# Substitutions in a minibinder against Bacillus immunity protein 50

The target is immunity protein 50 from Bacillus, possibly a single domain of it: MQNISEHNFSELLGQSVKEINPEVNLPLIIVFEDGRLTVECAWRIRNHREVQVGKPDYELTNSDGSRFRKIARKLLLNRKVQKIHHFSPISDLTIEFDENVFLDIFHDSSFFEGWQLNIGDNFHVSLPGGSLG

The starting design is an 81-residue minibinder: MKTEEIIELFEKLVEGRIERFEERIDKAMQQFKEALESGKKSDKEAFEEFMKRLEAIVELFIEMIGKLIKFFEKKMKKALQ

The two are predicted to dock like this:
């Protein structure tokens, strides 16, 4: 059973998304005004009702994949972070942006890191297995 | 956290990042070979795209290792106090 942890990553609140990597061969990288999130694990962009772009859509190497990467960029670019929900003991994240946009991140590996978050001088990582480092 | 545990964690994280790097290189190589075989692009265009992917993969790897080294340094300094 997962619980919302006390980690709220307040330094990221109110920051806007400035850049999204366009490269299919790289993990999802989201650049904020003063922060950076790299997602190696499963993720989805959604609103309250439906998934709009998931990692498998984003990673398609055909014209549909190119379209999904453009949609993901449109959904995230310039959005402001309203809240971050960190879950424990397996470090899933949900980032709430303004305008009904959510990014869910699911740590999914015993061997690999899931995600890394840099905010100013602080570094956070979901370690292999999912604990927060 | 004890120094031995921090060292083991660092080794594990480095191993994982090396494996990701190798996977991305392999995929980029396969994409290049497929582009050459398809003939849909000139060989020069296919090579230029491959080189761009390779540069991006290497740049990410170097950055990620650098951050991991800082993470390790921070953990070790705390443990050695």
């Amino acid at each position: 059973m997962q619980n919302i942890s006390e980690h709220n990553f307040s330094e990221l609140l109110g920051q806007s998304v400035k850049e999204i990597n366009p490269e299919v061969n790289l993990p999802l990288i989201i650049v904020f005004e003063d922060g950076r999130l790299t997602v190696e694990c499963a993720w989805r962009i959604r609103n309250h009702r439906e998934v709009q772009v998931g990692k498998p859509d984003y990673e398609l190497t055909n014209s549909d994949g190119s379209r999904f990467r453009k949609i993901a960029r449109k959904l995230l670019l310039n959005r402001k972070v309203q809240k971050i929900h960190h879950f424990s003991p397996i470090s899933d994240l949900t980032i709430e942006f303004d305008e009904n946009v959510f990014l869910d991140i699911f740590h999914d590996s015993s061997f690999f890191e899931g995600w890394q978050l840099n905010i100013g001088d602080n570094f956070h990582v979901s370690l292999p297995g999912g604990s927060l480092g | 956290m004890k120094t031995e545990e921090i060292i083991e964690l660092f080794e594990k994280l480095v191993e994982g990042r090396i494996e990701r790097f190798e996977e991305r290189i392999d995929k980029a190589m396969q994409q290049f070979k497929e582009a050459l075989e398809s003939g849909k692009k000139s060989d020069k265009e296919a090579f230029e795209e491959f080189m761009k992917r390779l540069e991006a993969i290497v740049e990410l790897f170097i950055e990620m290792i650098g951050k991991l080294i800082k993470f390790f340094e921070k953990k070790m300094k705390k443990a050695l106090q």

Two helices form the interface. The first lies along target loops, bringing Arg17, Arg20 and Arg24 to the target's Glu113 and Glu40. The second runs from the target's Leu26 and Pro27 across strands bearing Arg36, Gln116 and Phe123.

All structures here are predictions, and every binding outcome is inferred from them, not measured. Each variant is built on the best design so far, the incumbent. Residues belong to the binder unless assigned to the target.

## Phe31, Leu57 and Lys60

This variant has phenylalanine in place of Gln31, leucine in place of Ile57 and lysine in place of Leu60. Gln31 hydrogen-bonds to target Asn25, Ile57 grazes that loop, and Leu60 rests on target Leu26 and Pro27.

The binder is likely looser than the incumbent. Phe31 trades its hydrogen bond for contact with target Val24 and Thr61, and Leu57 settles against the loop. Lys60 approaches target Arg36, so repulsion may contribute.

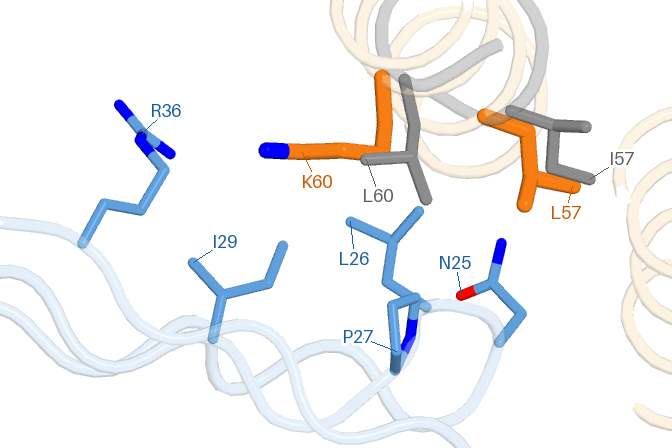
Lys60 and Leu57 near target Asn25, Leu26 and Arg36, with old side chains gray, new ones orange and target residues blue. Only one of the repeated predictions is pictured each time, with dashes for its possible hydrogen bonds; the text goes by what most predictions agree on, which may be fewer bonds.

## Tyr17 and Trp20

Tyrosine goes in place of Arg17 and tryptophan in place of Arg20, removing salt-bridge partners of target Glu113 and Glu40, respectively.

The predicted binding call is a large loss. No reliable pose emerges, leaving no contacts to interpret. Two bulky aromatics may suit this acidic patch poorly.

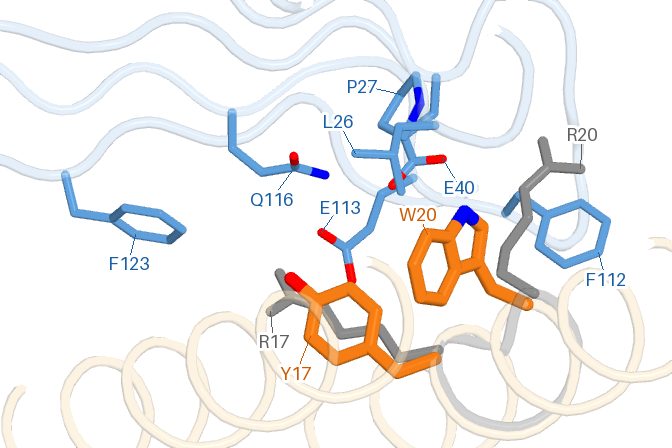
Tyr17 and Trp20 laid onto the earlier pose, near target Glu40, Phe112 and Glu113.

## Phe16, His17 and Lys60

The substitutions are phenylalanine in place of Gly16, histidine in place of Arg17 and lysine in place of Leu60. Gly16 skims target Phe111 and Phe112, while the other two contact target Glu113 and the Leu26 loop.

All told, the variant is predicted to bind far more weakly. The model cannot place it with confidence. Crowding at position 16 and charge at 60 are both plausible causes.

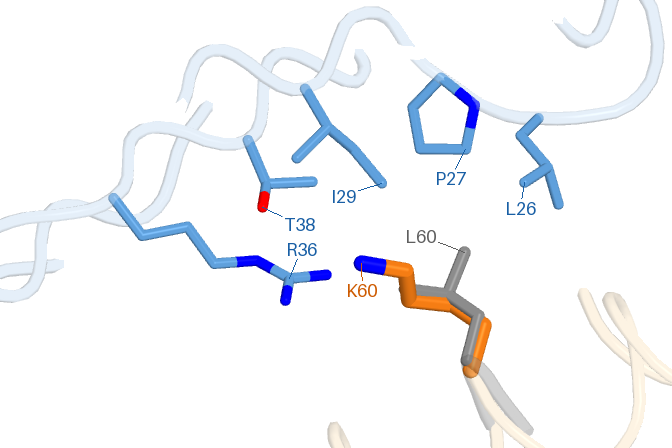
Lys60 laid onto the earlier pose, near target Leu26, Pro27 and Arg36.

## Ser15 and Gly23

Serine goes in place of Glu15, which leans on target Phe111, and glycine in place of Glu23, which brushes target Phe112.

With these substitutions, engagement will likely be preserved. Ser15 hardly reaches the ring and Gly23 has no lasting contact, suggesting that both glutamates are peripheral.

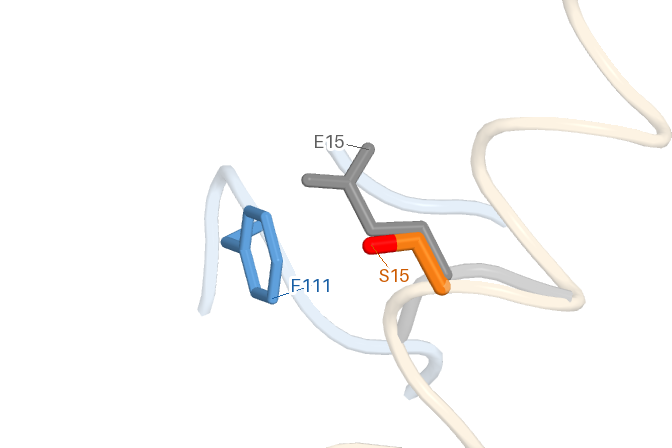
Ser15 beside target Phe111.

## Tyr17 and Val20

This variant has tyrosine in place of Arg17 and valine in place of Arg20, the arginines paired with target Glu113 and Glu40.

It is predicted to be a much weaker binder than the incumbent. Tyr17 hydrogen-bonds to target Glu113 and Val20 touches target Phe112, but both salt bridges disappear. Tyrosine at 17, or losing both arginines together, could explain this result and the earlier one with Trp20.

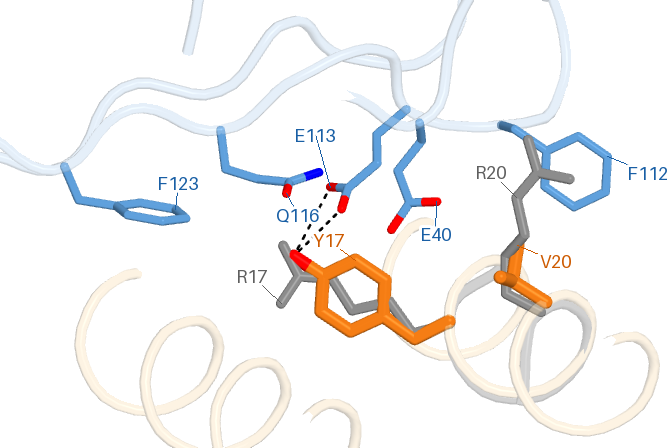
Tyr17 and Val20 near target Glu40, Phe112 and Glu113.

## Gln27 and Val57

Glutamine goes in place of Lys27 and valine in place of Ile57. Both original residues only graze the target's Asn25 loop.

The computed verdict is essentially unchanged binding. The replacements touch just as lightly, so little seems to be at stake in this pose.

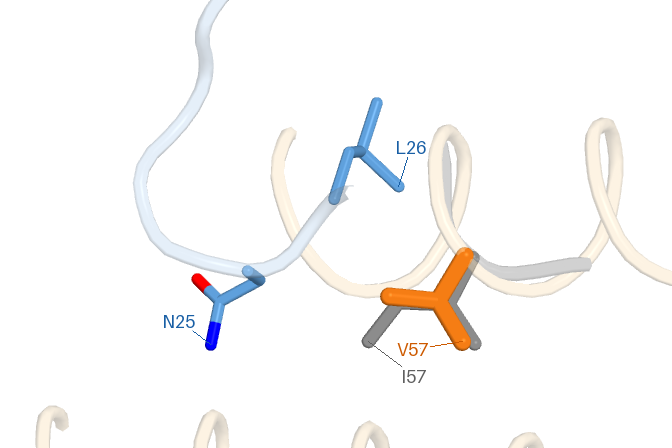
Val57 near target Asn25 and Leu26.

## His12, Met23 and Leu57

Here histidine goes in place of Lys12, methionine in place of Glu23 and leucine in place of Ile57. Lys12 rests on target Pro128, and the others make glancing contacts.

Binding is likely on par with the incumbent. His12 adds a hydrogen bond to the backbone of target Phe111, and Leu57 meets target Asn25, without evident benefit.

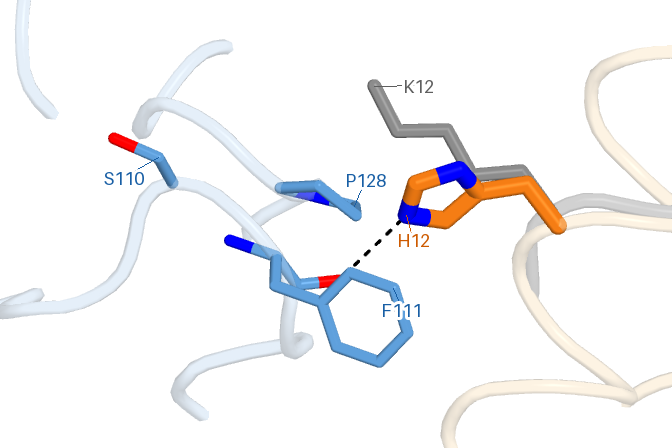
His12 near target Phe111 and Pro128.

## Gln12 and Ile68

The variant carries glutamine in place of Lys12, a neighbor of target Pro128, and isoleucine in place of Leu68, which has no persistent target contact.

The predicted call is a gain, and this becomes the incumbent. Gln12 hydrogen-bonds to the backbone of target Phe111, Ile68 brushes target Glu113, and Arg24 gains a bond to the backbone of target Asn25. His12 made the same Phe111 bond without a gain, so that bond alone is an incomplete explanation.

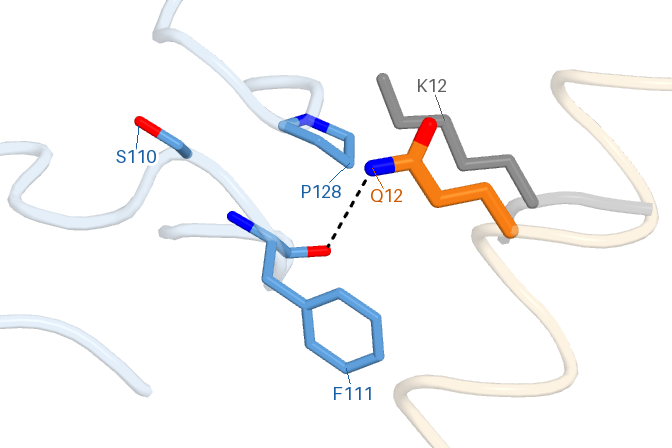
Gln12 near target Phe111 and Pro128.

## His20 and Gln74

Histidine goes in place of Arg20, which pairs with target Glu40 and lies on Phe112, and glutamine in place of Lys74, which makes no regular contact.

Overall, modelled binding is about the same. His20 touches both target residues without the salt bridge. That bridge appears dispensable, perhaps because Arg17 and Arg24 also serve target Glu40.

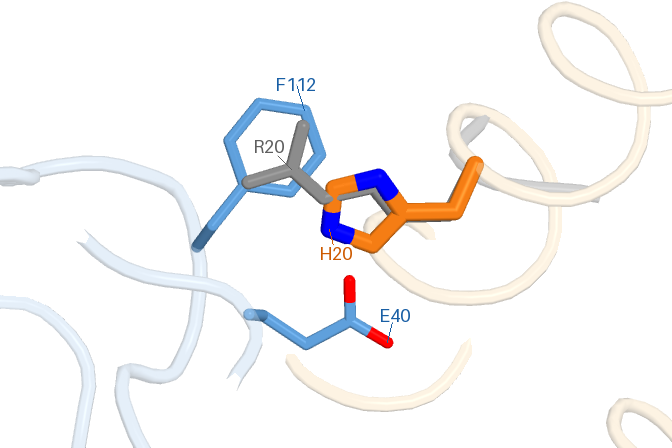
His20 beside target Glu40 and Phe112.

## Arg19 and Gly28

This variant has arginine in place of Glu19, which lies across target Phe111 and Phe112, and glycine in place of Ala28, which skims target Asn25.

Engagement will likely be preserved. Arg19 covers the same rings, suggesting that the side chain's hydrocarbon stem matters more than its charge.

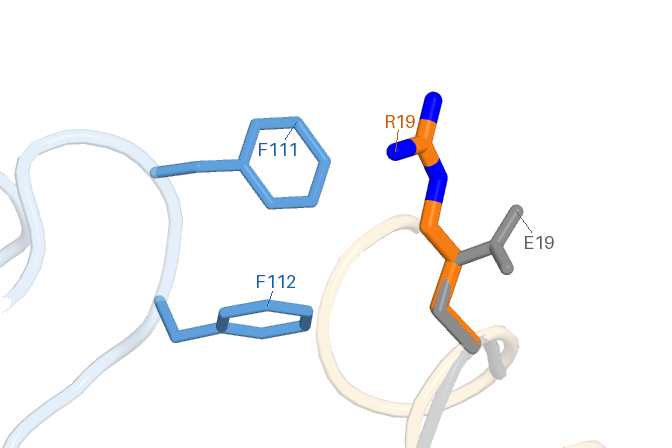
Arg19 against target Phe111 and Phe112.

## Phe13, Gln15 and Glu60

The substitutions are phenylalanine in place of Leu13, glutamine in place of Glu15 and glutamate in place of Leu60. Leu13 contacts target Glu113, Leu127 and Pro128; Glu15 touches target Phe111; Leu60 covers target Leu26 and Pro27.

This is predicted to be a far weaker binder. Phe13 leaves target Leu127 and Pro128 for Val125. Glu60 forms a salt bridge with target Arg36 but loses Pro27. Disrupted nonpolar packing at either site may outweigh the new bridge.

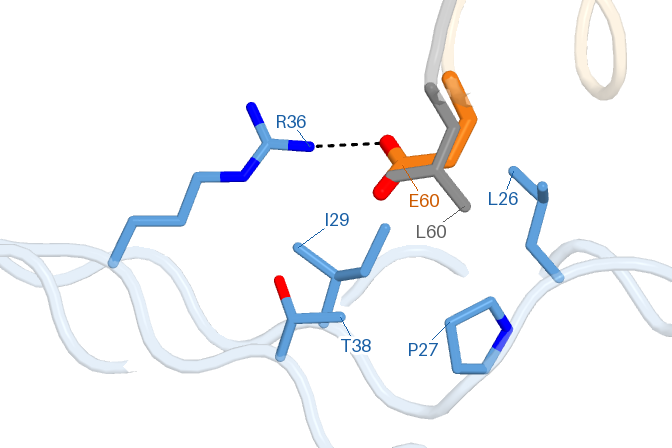
Glu60 near target Leu26, Pro27 and Arg36.

## Ser24 and Gln64

Serine goes in place of Arg24, which engages target Asn25, Pro27 and Glu40, and glutamine in place of Met64, which sits on target Thr38 and Gln116.

The computed verdict is reduced binding. Both replacements make only faint contact, and Arg20 also loses its bridge to target Glu40. The center of the interface probably needs the reach of one or both original residues.

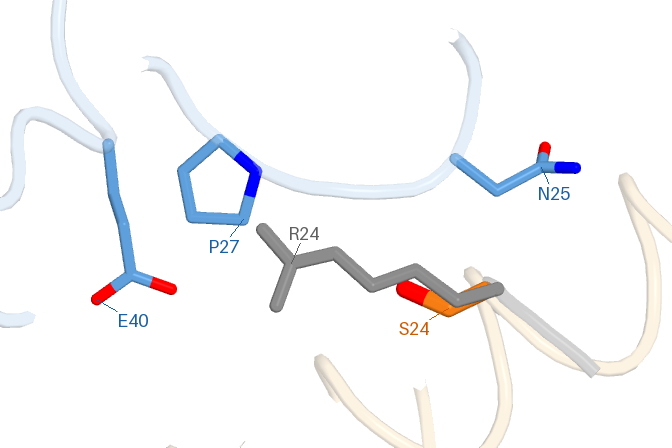
Ser24 near target Asn25, Pro27 and Glu40.

## Glu17 and Asn67

Glutamate goes in place of Arg17, now paired with target Glu40 and Glu113, and asparagine in place of Lys67, which hydrogen-bonds to target Asn118 and touches Phe123.

Binding is likely level with the incumbent. Glu17 faces two like charges, while Asn67 hydrogen-bonds to target Gln116 and Arg20 bonds to the backbone of target Glu113. These bonds may offset the repulsion, or Arg17 may matter less than its contacts suggest.

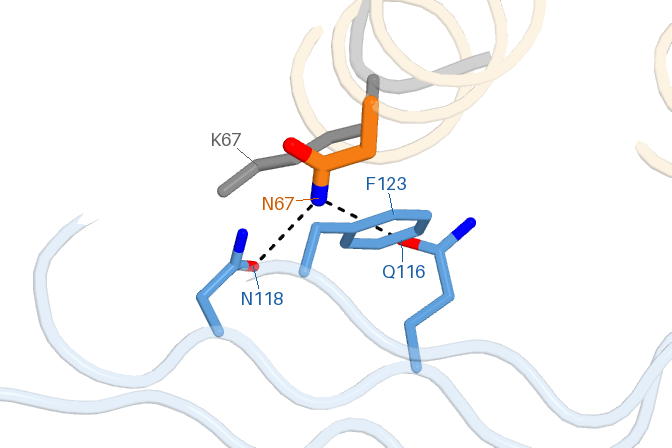
Asn67 near target Gln116, Asn118 and Phe123.

## Thr67 and Val68

This variant has threonine in place of Lys67, the partner of target Asn118, and valine in place of Ile68, which brushes target Glu113.

The predicted call is a loss. Thr67 retains contact with target Phe123 but makes no hydrogen bond, and Arg17 loses target Glu40. The missing bond may matter, although Val68 could share responsibility.

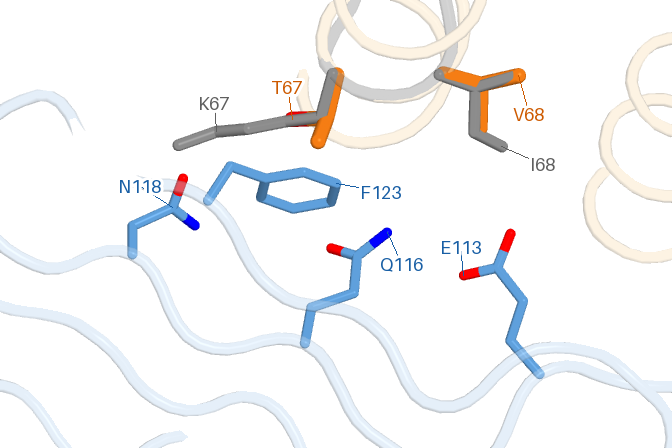
Thr67 and Val68 near target Glu113, Asn118 and Phe123.

## Arg16, Phe31 and Phe67

Arginine goes in place of Gly16, beside target Phe111, with phenylalanine in place of both Gln31 and Lys67, which hydrogen-bond to target Asn25 and Asn118.

Altogether, predicted binding is much weaker. Arg16 bonds to the backbone of target Phe111, but Leu13 and Glu15 lose neighboring contacts, as though the larger residue displaces the helix. Both phenylalanines find surfaces to lean on, at the cost of hydrogen bonds.

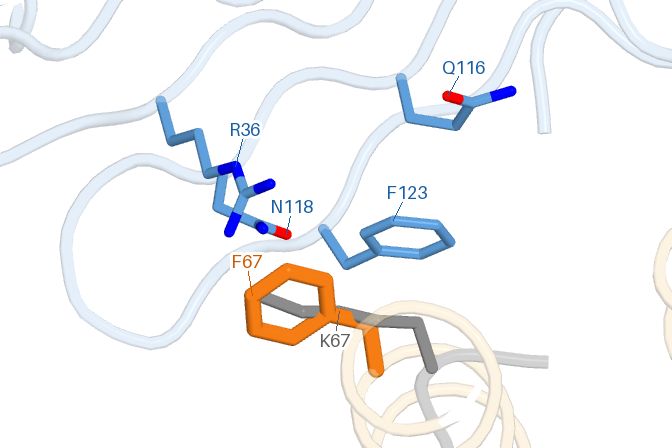
Phe67 near target Arg36, Asn118 and Phe123.

## Met13, Arg31 and Leu56

The variant has methionine in place of Leu13, arginine in place of Gln31 and leucine in place of Ala56. The originals contact target Leu127 and its neighbors, Asn25 and Leu26, respectively.

Engagement is expected to hold steady. Flexible Met13 keeps all of leucine's partners, and Leu56 stays on target Leu26. Arg31 shifts to target Val24, so the Gln31 hydrogen bond seems optional.

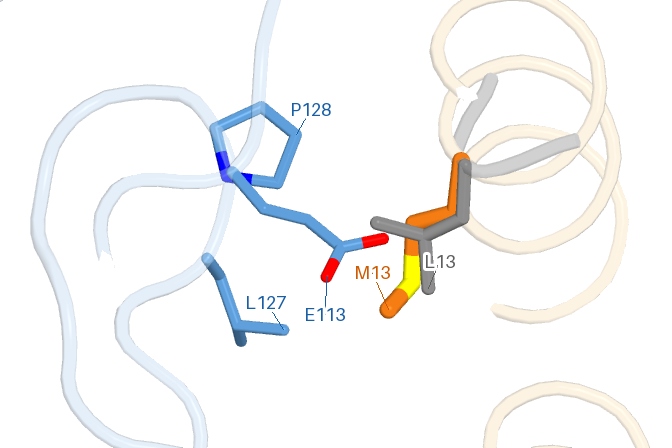
Met13 against target Glu113, Leu127 and Pro128.

## Asp63 and Tyr71

Aspartate goes in place of Glu63, which pairs with target Arg36, and tyrosine in place of Phe71, which covers target Phe123, Val125, Leu127 and Gly133.

The variant is predicted to be about as effective as the incumbent. Asp63 keeps the bridge, and Tyr71 keeps target Phe123 and Gly133. Lys67 loses its hydrogen bond at no apparent cost, so that bond alone is unlikely to explain the Thr67 and Phe67 results.

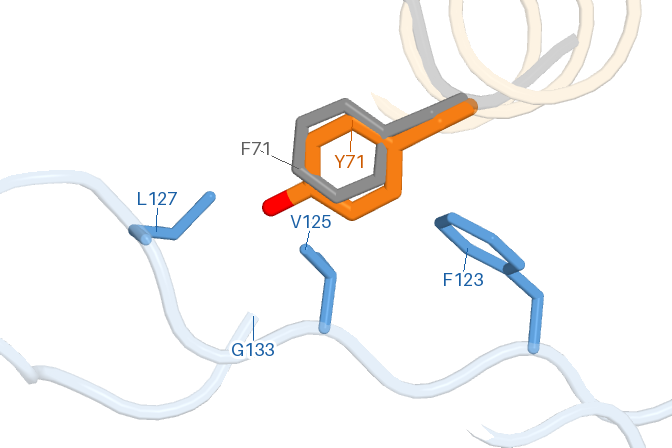
Tyr71 near target Phe123, Val125, Leu127 and Gly133.

## Gln27 and Phe60

Glutamine goes in place of Lys27, which grazes target Asn25, and phenylalanine in place of Leu60, which rests on target Leu26 and Pro27.

The computed verdict is improved binding, and both substitutions enter the incumbent. Phe60 extends the packing to target Ile29 and Thr38, and Gln27 hydrogen-bonds to target Asn25. Gln27 brought no gain alongside Val57, so the ring's fuller coverage of this largely nonpolar patch is the likelier cause.

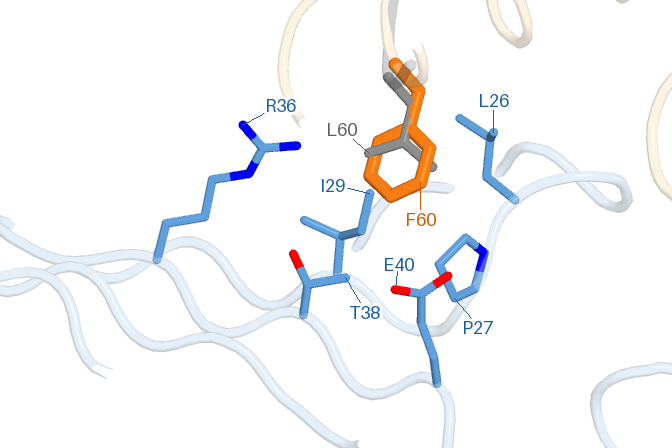
Phe60 among target Leu26, Pro27, Ile29 and Thr38.

## Ala37, Arg52 and Asn67

This variant has alanine in place of Glu37, arginine in place of Lys52 and asparagine in place of Lys67. Glu37 makes no lasting contact, Lys52 brushes target Glu23, and Lys67 bonds to target Asn118 while sitting near the like-charged Arg36.

The binder is likely tighter, and all three substitutions are kept. Arg52 forms a salt bridge with target Glu23. Asn67 bonds to target Gln116 and removes the charge beside Arg36. Either change could help, and their contributions are not separated.

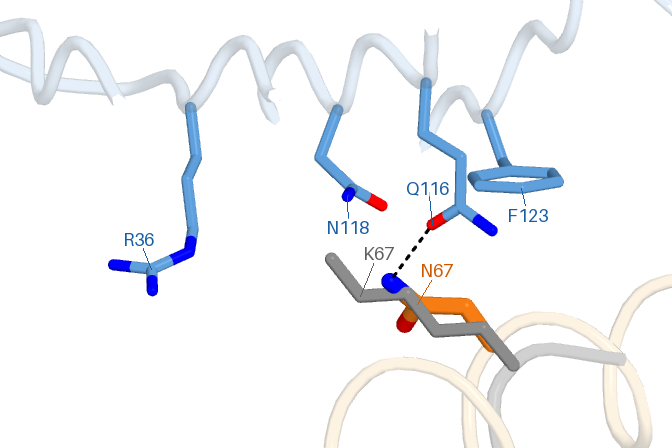
Asn67 near target Arg36, Gln116 and Phe123.

## The resulting design

The best design carries Gln12, Gln27, Ala37, Arg52, Phe60, Asn67 and Ile68. It has a confidently modelled interface and is predicted to bind far better than the start.

Its sequence is: MKTEEIIELFEQLVEGRIERFEERIDQAMQQFKEALASGKKSDKEAFEEFMRRLEAIVEFFIEMIGNIIKFFEKKMKKALQ

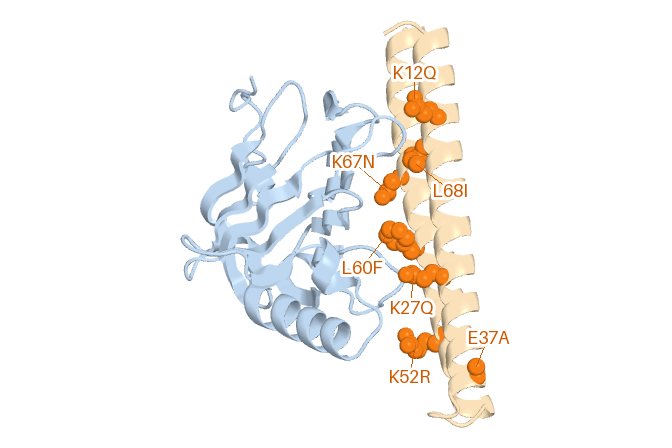
The final complex, with the target pale blue, the binder pale orange and side chains that differ from the start as orange spheres.

## What this target wants

The predictions favor nonpolar anchors: phenylalanine at 60 over target Leu26, Pro27, Ile29 and Thr38; leucine or methionine at 13 against target Leu127 and Pro128; and an aromatic at 71 on target Phe123.

Around these, they favor complementary polar groups. Arginines at 17, 20 and 24 face target Glu40 and Glu113, although 17 and 20 can each change in some settings. Arg52 meets target Glu23, and an acid at 63 meets target Arg36. Amides at 12, 27 and 67 bond to the target's Phe111 backbone, Asn25 and Gln116. Positions 15, 19, 23 and 57 appear tolerant.

The predictions disfavor either charge at 60, large residues at 16, phenylalanine at 13, 31 or 67, replacing Arg17 and Arg20 together, and swapping Arg24 and Met64 for serine and glutamine. Each of these warnings comes from combined substitutions, so it applies more firmly to the combination than to any single residue.